Client: The target is the PpiC domain of the chaperone SurA from Ralstonia nicotianae: VAQTQVRHILIKTGPTMSADDARRQLAGLRDRIVHGYDFGDAARRYSQDTSASAGGELGWVSPGQLVPEFEQAMGLLKPGEVSQPVQSQFGLHLIQVEG

The starting nanobody, numbered sequentially, is: QVQLQESGGGLVQAGGSLRLTCALSERIDSFIAVGWFRQPPGKEREFVASLVWSGGSTHYTDSVKGRFTISRDNAENTLYLQMNSLKTEDTAVYYCAAINSRPPRSIIVFDYWGQGTQVTVSS

Consultant: All structures and outcomes here come from computational prediction, not from measurement.

Client: In the binder's CDR3, Ile108 touches target His8, Val67, Phe70 and Phe90, while Val109 touches target Leu58, Gln65 and Leu66. Should we expect Ile108Leu with Val109Gln to improve the binder?

Consultant: No, expect a steep decline. No reliable pose emerges, perhaps because polar glutamine suits the target's leucines poorly.

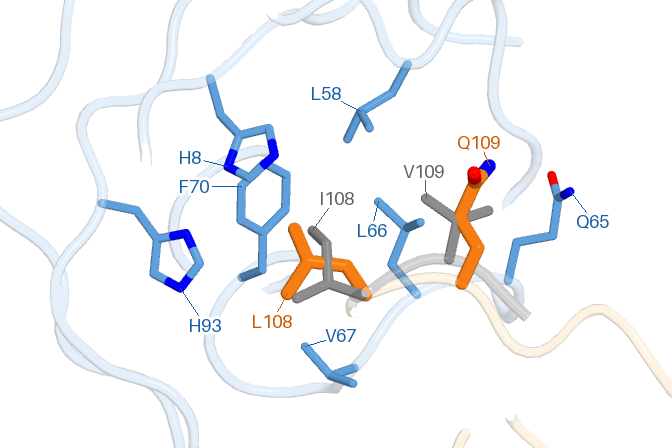
Ile108Leu and Val109Gln near target Leu58 and Phe70, with old side chains gray, new ones orange and target residues blue. These views use one predicted model apiece and draw its polar contacts as dashes; only those that persist from model to model count as bonds in the text.

Client: Consider Ile108Leu with Thr58Ile, at a CDR2 position grazing target Gln89. Does this raise, lower or preserve binding?

Consultant: It lowers predicted binding. Ile58 makes no lasting contact, while Leu108 keeps isoleucine's partners and adds target His93. The contacts don't explain the decline.

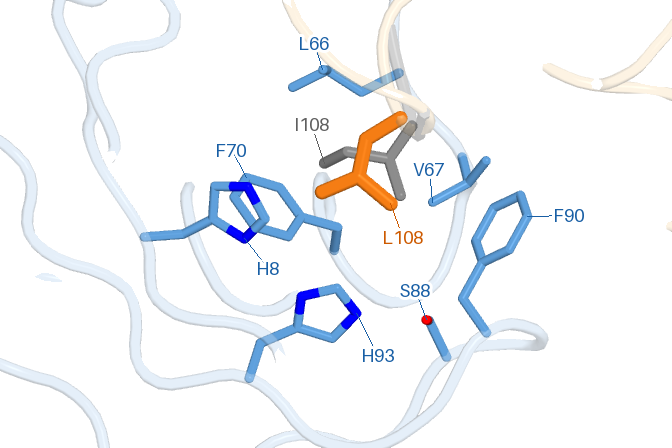
Ile108Leu near target Val67, Phe70 and His93.

Client: CDR2's Ser57 hydrogen-bonds to target Gln89; CDR3's Phe110 rests against target Gln65 and pairs with its backbone. Is Ser57Ile with Phe110Asn expected to increase affinity?

Consultant: No, a large decrease is expected, with no convincing pose. Losing the aromatic ring or serine's bond could be responsible.

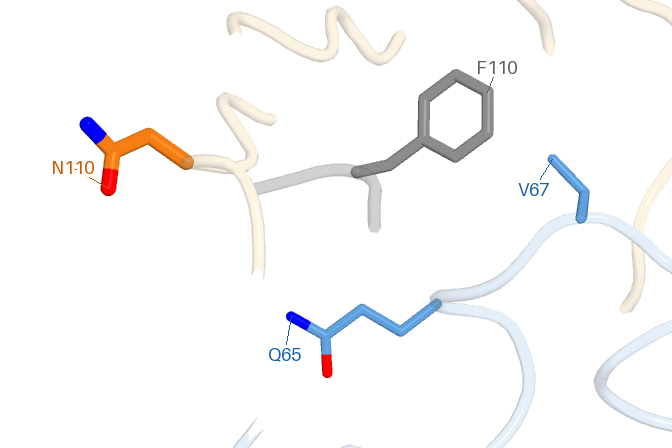
Phe110Asn overlaid on the earlier pose, near target Gln65 and Val67.

Client: In CDR3, Pro104 touches and hydrogen-bonds to target Thr50, and Arg105 bonds to target Ser51 and Leu58. Would switching to Pro104His with Arg105Ile improve our hit?

Consultant: No, a major setback is predicted. His104 disengages, Ile105 bonds only to Thr50, and binder Ser106 and Asp111 each lose a bond. The loop probably shifts.

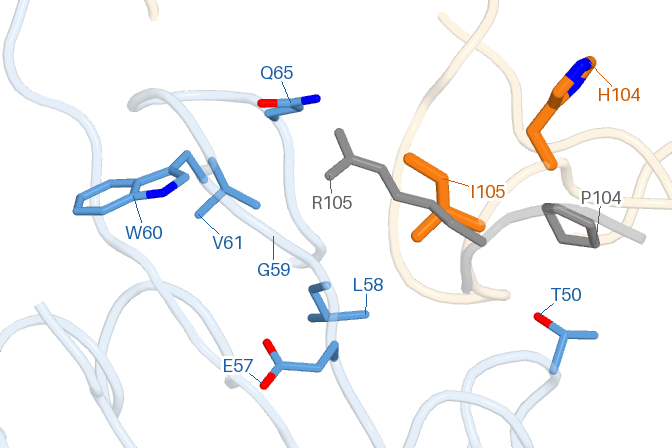
Pro104His and Arg105Ile near target Thr50 and Leu58.

Client: CDR3's Ile107 touches target Leu10 and Phe90, its backbone bonding to Asp49. Should Pro104Gly with Ile107Ala help?

Consultant: No, expect a decline. Gly104 only brushes Thr50, and Ala107 keeps the bond without the packing. Binder Ile32 also leaves Phe90, so lost hydrophobic coverage is a plausible cause.

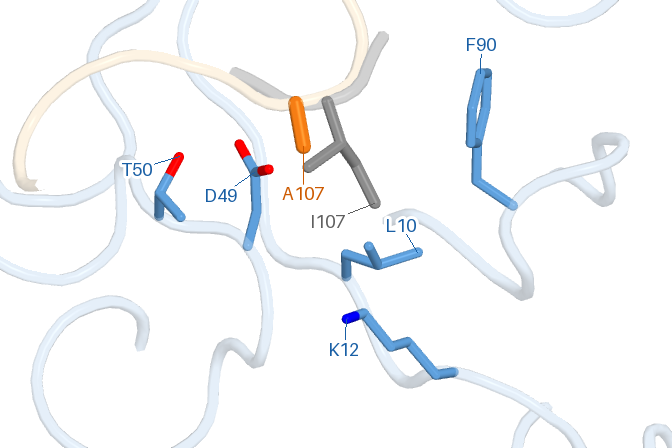
Ile107Ala near target Leu10, Asp49 and Phe90.

Client: Returning to the contacts with target Gln89 and Gln65, what does Ser57Gly with Phe110Ser do to binding?

Consultant: It sharply lowers predicted binding, leaving no dependable pose. Serine probably cannot replace the ring's packing, though position 57 changes too.

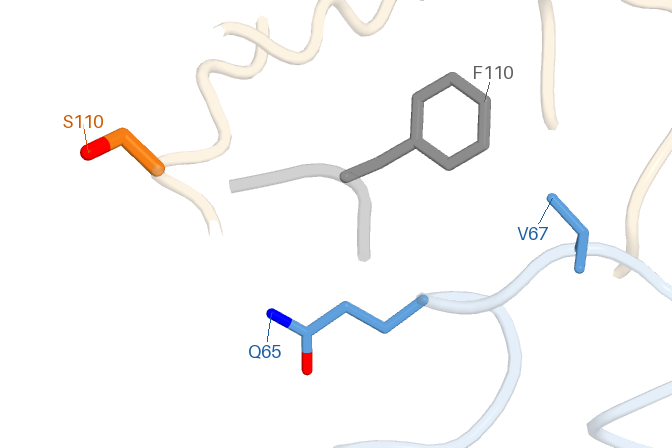
Phe110Ser overlaid on the earlier pose, near target Gln65 and Val67.

Client: CDR3's Ser106 bonds to target Asp49 and Thr50, and Ile108 occupies the site around target Phe70. Is Ser106Gly with Ile108Val expected to increase affinity?

Consultant: Yes, an increase is expected, and both mutations carry forward. Gly106 gives up serine's bonds; Val108 still touches target Val67 and Phe70 and pairs with Val67's backbone. Binder Arg105 now bonds to target Trp60's backbone, and Ile107 packs against Asp49. Smaller residues may let the loop settle better.

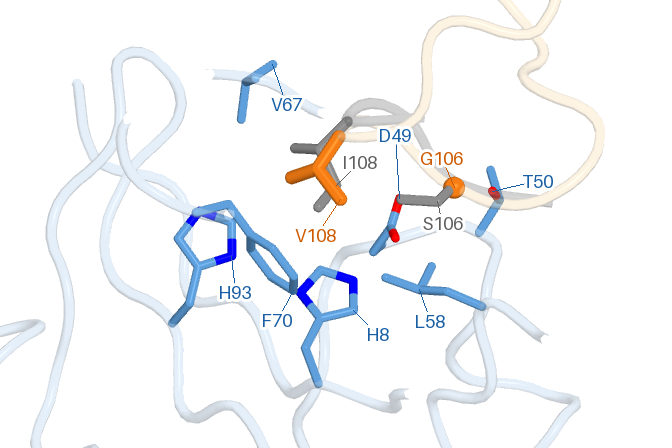
Ser106Gly and Ile108Val near target Asp49, Val67 and Phe70.

Client: Ser57 bonds to target Gln89, and Val109 meets the target's leucines. Would Ser57Leu with Val109Asp beat the best design so far?

Consultant: No, a severe setback is predicted, without a credible pose. Burying a charge against leucines is probably costly.

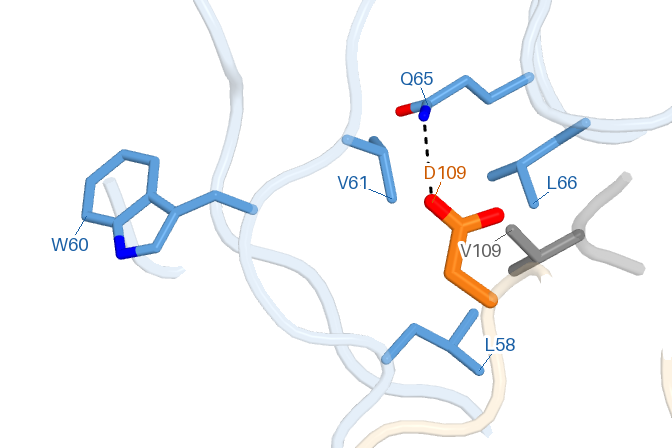
Val109Asp near target Leu58 and Leu66.

Client: With Arg105 bonding to target Trp60 and Val108 against target Val67 and Phe70, should Arg105Val plus Val108Ile improve things?

Consultant: No, expect a large decline and no reliable placement. The starting design accommodates Ile108, so losing arginine seems the likelier cause.

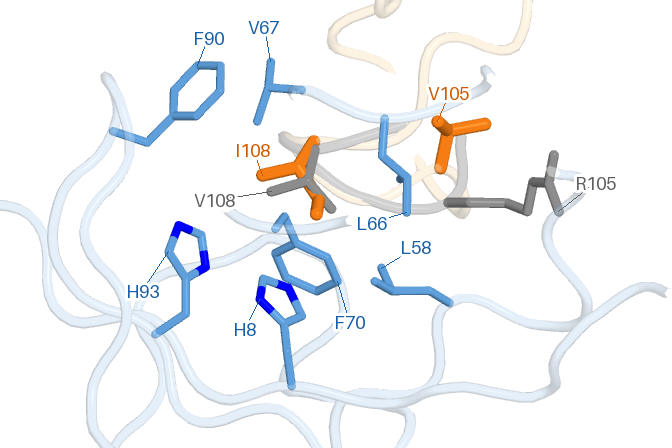
Arg105Val and Val108Ile near target Leu58, Val67 and Phe70.

Client: CDR2's Val52 touches target Gln89, and Phe110 now lies along target Gln65, Leu66 and Val67. How does Val52Leu with Phe110Arg affect binding?

Consultant: Predicted binding falls steeply, and the pose becomes uncertain. Charged, flexible arginine is probably a poor substitute for the ring.

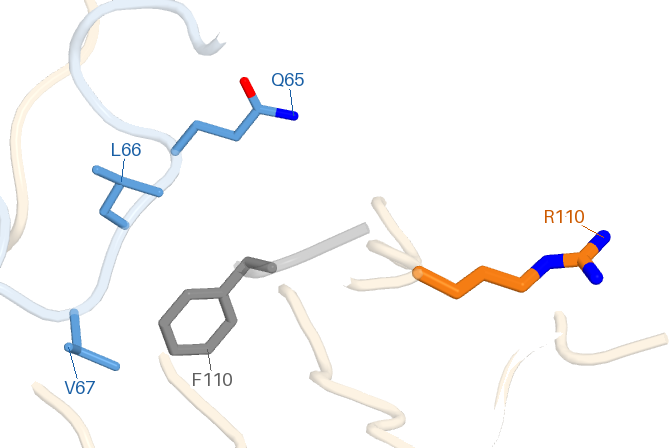
Phe110Arg overlaid on the earlier pose, near target Gln65, Leu66 and Val67.

Client: CDR1's Ala33 grazes target Phe90, and CDR3's Ser101 has no stable contact. Is Ala33Leu with Ser101Asp expected to increase affinity?

Consultant: Yes, an increase is expected, and both are kept. Leu33 packs against target Gln89, which loses its contacts with binder Ser50, Val52 and Ser57. That packing may be the benefit, though Asp101, still without a target partner, could act indirectly.

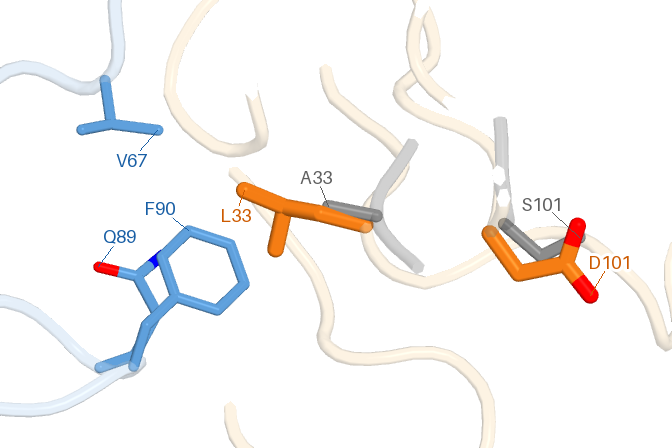
Ala33Leu and Ser101Asp, shown with target Gln89 and Phe90.

Client: Val52 now only skims target Gln89, while Ile107 touches target Asp49 and Phe90. Would Val52Gly with Ile107Tyr improve our hit?

Consultant: No, a major setback is predicted, with no clear pose. Tyrosine may fit isoleucine's space poorly.

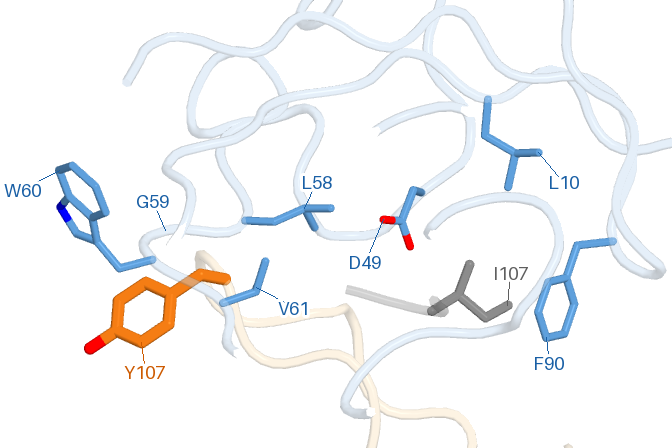
Ile107Tyr overlaid on the earlier pose, near target Asp49 and Phe90.

Client: Leu33 rests on target Gln89, and Gly106 brushes target Asp49, Thr50 and Leu58. Should Leu33Val with Gly106Ser help?

Consultant: No, expect a steep decline. Val33 touches target Phe90 instead. Ser106 regains its bonds, but Arg105 loses target Trp60, and binder Ile32 and Ile107 lose packing. Those restored bonds may hold the loop in a less favorable shape.

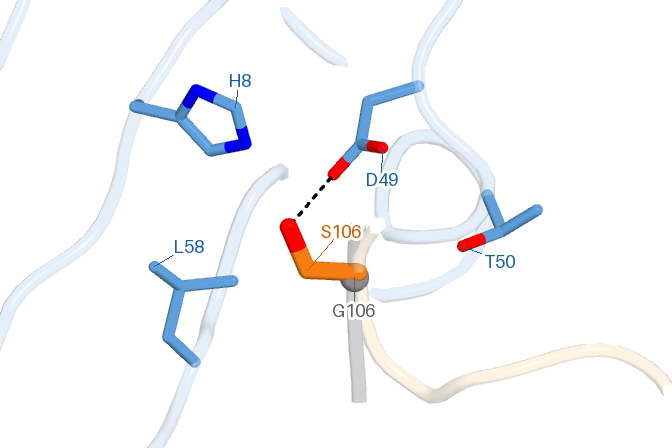
Gly106Ser near target Asp49, Thr50 and Leu58.

Client: Consider Leu33Ile with Val109Phe, changing the residues against target Gln89 and the leucine patch. Does binding rise, fall or hold?

Consultant: It is predicted to fall. Both keep their partners, Ile33 adding target Phe90 and Phe109 adding target Val61. Arg105 switches from target Trp60 to Gln65, suggesting that the added bulk displaces the loop.

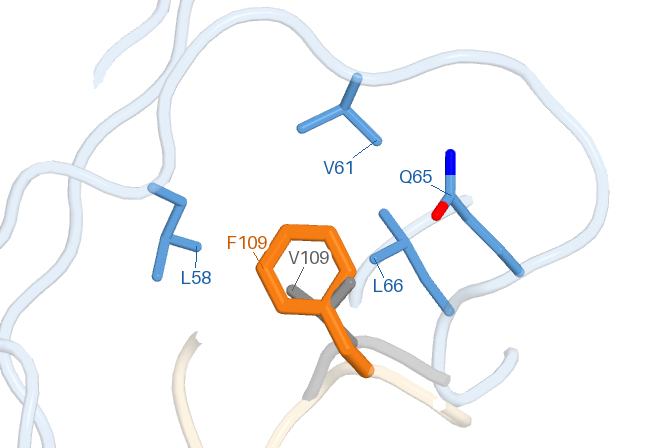
Val109Phe near target Leu58, Val61 and Leu66.

Client: Arg105 holds target Trp60, and Ile107 meets target Asp49 and Phe90. Is Arg105Lys with Ile107Met expected to increase affinity?

Consultant: No, a large decrease is expected. Those contacts survive and Met107 adds target Lys12, so the contacts offer no explanation.

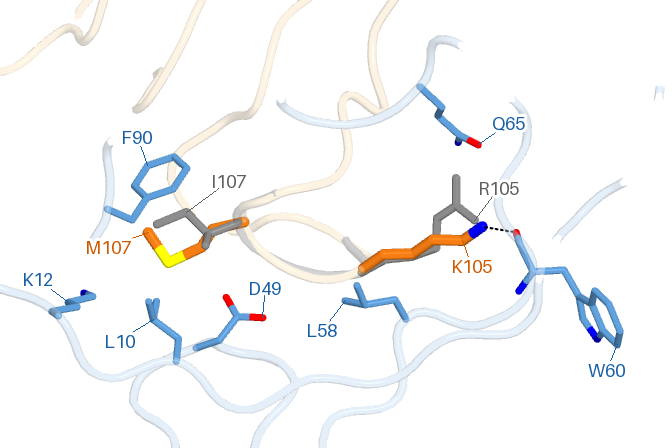
Arg105Lys and Ile107Met near target Lys12, Trp60 and Phe90.

Client: Would Ile107Leu with Val109Leu, at the contacts with target Asp49, Phe90 and the leucine patch, beat the best design so far?

Consultant: No, this candidate is a predicted setback. Leu109 reaches target Val61, while Leu107 keeps its backbone bond to Asp49 but loses the packing there. Shape may matter as much as hydrophobicity.

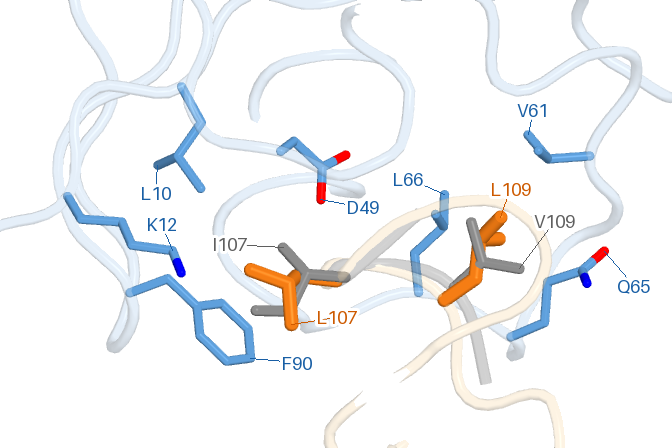
Ile107Leu and Val109Leu near target Asp49, Val61 and Phe90.

Client: Phe110 covers target Gln65 through Val67, and its CDR3 neighbor Asp111 grazes Gln65. Should we expect improvement from Phe110Tyr with Asp111Asn?

Consultant: No, expect a large decline. Tyr110 keeps the backbone pairing but stops packing against Gln65, and Asn111 has no lasting contact. Either the added hydroxyl or the lost charge could matter.

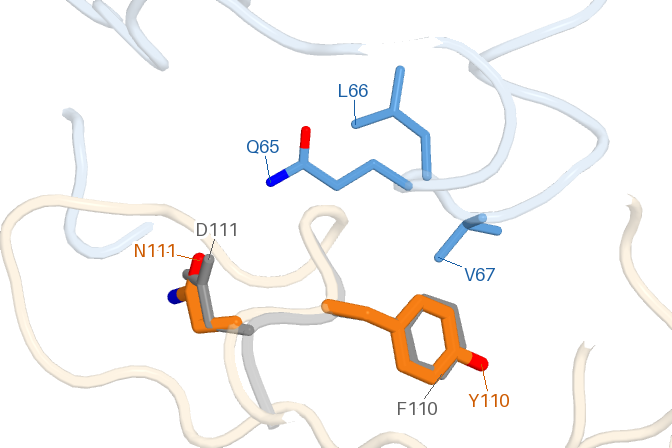
Phe110Tyr and Asp111Asn near target Gln65, Leu66 and Val67.

Client: CDR1's Ile32 and CDR3's Ile107 both touch target Phe90. Does Ile32Phe with Ile107Val raise, lower or preserve binding?

Consultant: It greatly lowers predicted binding. Both still reach Phe90, but Val107 loses the packing against target Asp49, which may explain part of the drop.

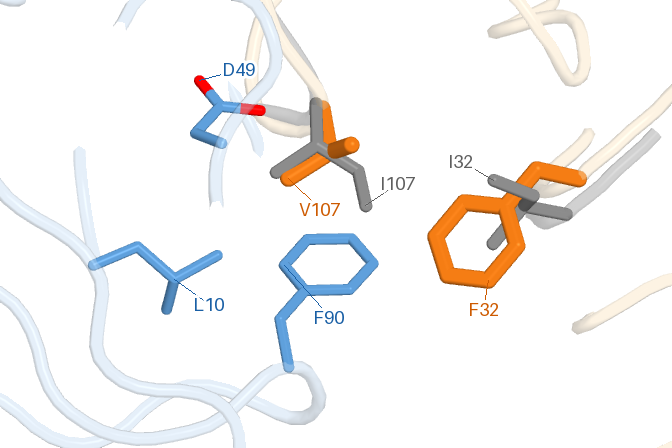
Ile32Phe and Ile107Val near target Asp49 and Phe90.

Client: CDR2's His59 skims target Pro68 and Glu69, just beyond the stretch Phe110 covers. Is His59Lys with Phe110Thr expected to increase affinity?

Consultant: No, a large decrease is expected, without a trustworthy pose. Every candidate replacing Phe110 fares much worse, which implicates that residue, although none changes it alone.

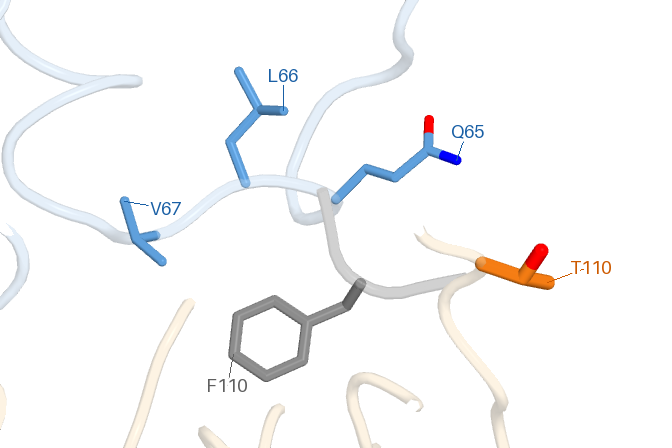
Phe110Thr overlaid on the earlier pose, near target Gln65, Leu66 and Val67.

Client: Which design is best overall?

Consultant: The one carrying Ala33Leu, Ser101Asp, Ser106Gly and Ile108Val, predicted to be far better than the start, with a confidently modelled interface: QVQLQESGGGLVQAGGSLRLTCALSERIDSFILVGWFRQPPGKEREFVASLVWSGGSTHYTDSVKGRFTISRDNAENTLYLQMNSLKTEDTAVYYCAAINDRPPRGIVVFDYWGQGTQVTVSS

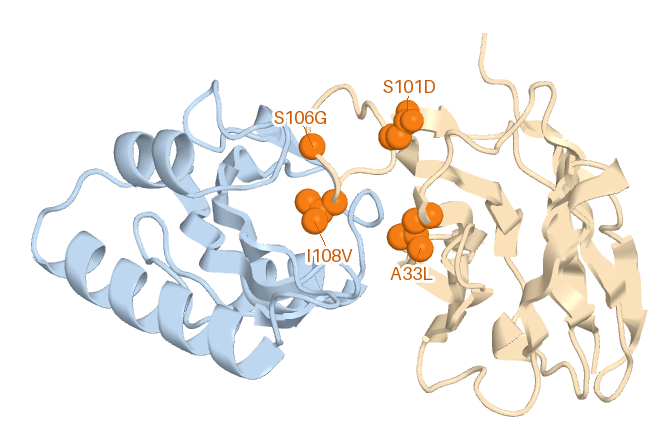
The final complex, with the target pale blue, the binder pale orange and the mutated side chains as orange spheres.

Client: What does this target want from a binder?

Consultant: The predictions favor a closely fitted, hydrophobic CDR3. Ile107 meets target Asp49 and Phe90, Val108 meets target Val67, Phe70 and Phe90, Val109 covers target Leu58 and Leu66, and Phe110 lies along target Gln65 through Val67. Backbone bonds from binder positions 107, 108 and 110 anchor this stretch, alongside Arg105's bond to target Trp60. In CDR1, aliphatic Ile32 and Leu33 cover target Phe90 and Gln89, while framework Phe37, Glu44, Arg45, Phe47 and Trp113 meet the target around Pro63 to Pro68.

Because the mutations come in pairs, individual preferences remain inferences. Still, the predictions favor glycine at 106, compact valines at 108 and 109, and keeping Arg105, Ile107 and Phe110, even over close relatives. They disfavor polar, charged or larger residues at 109, and extra contacts gained at the apparent expense of the loop's fit.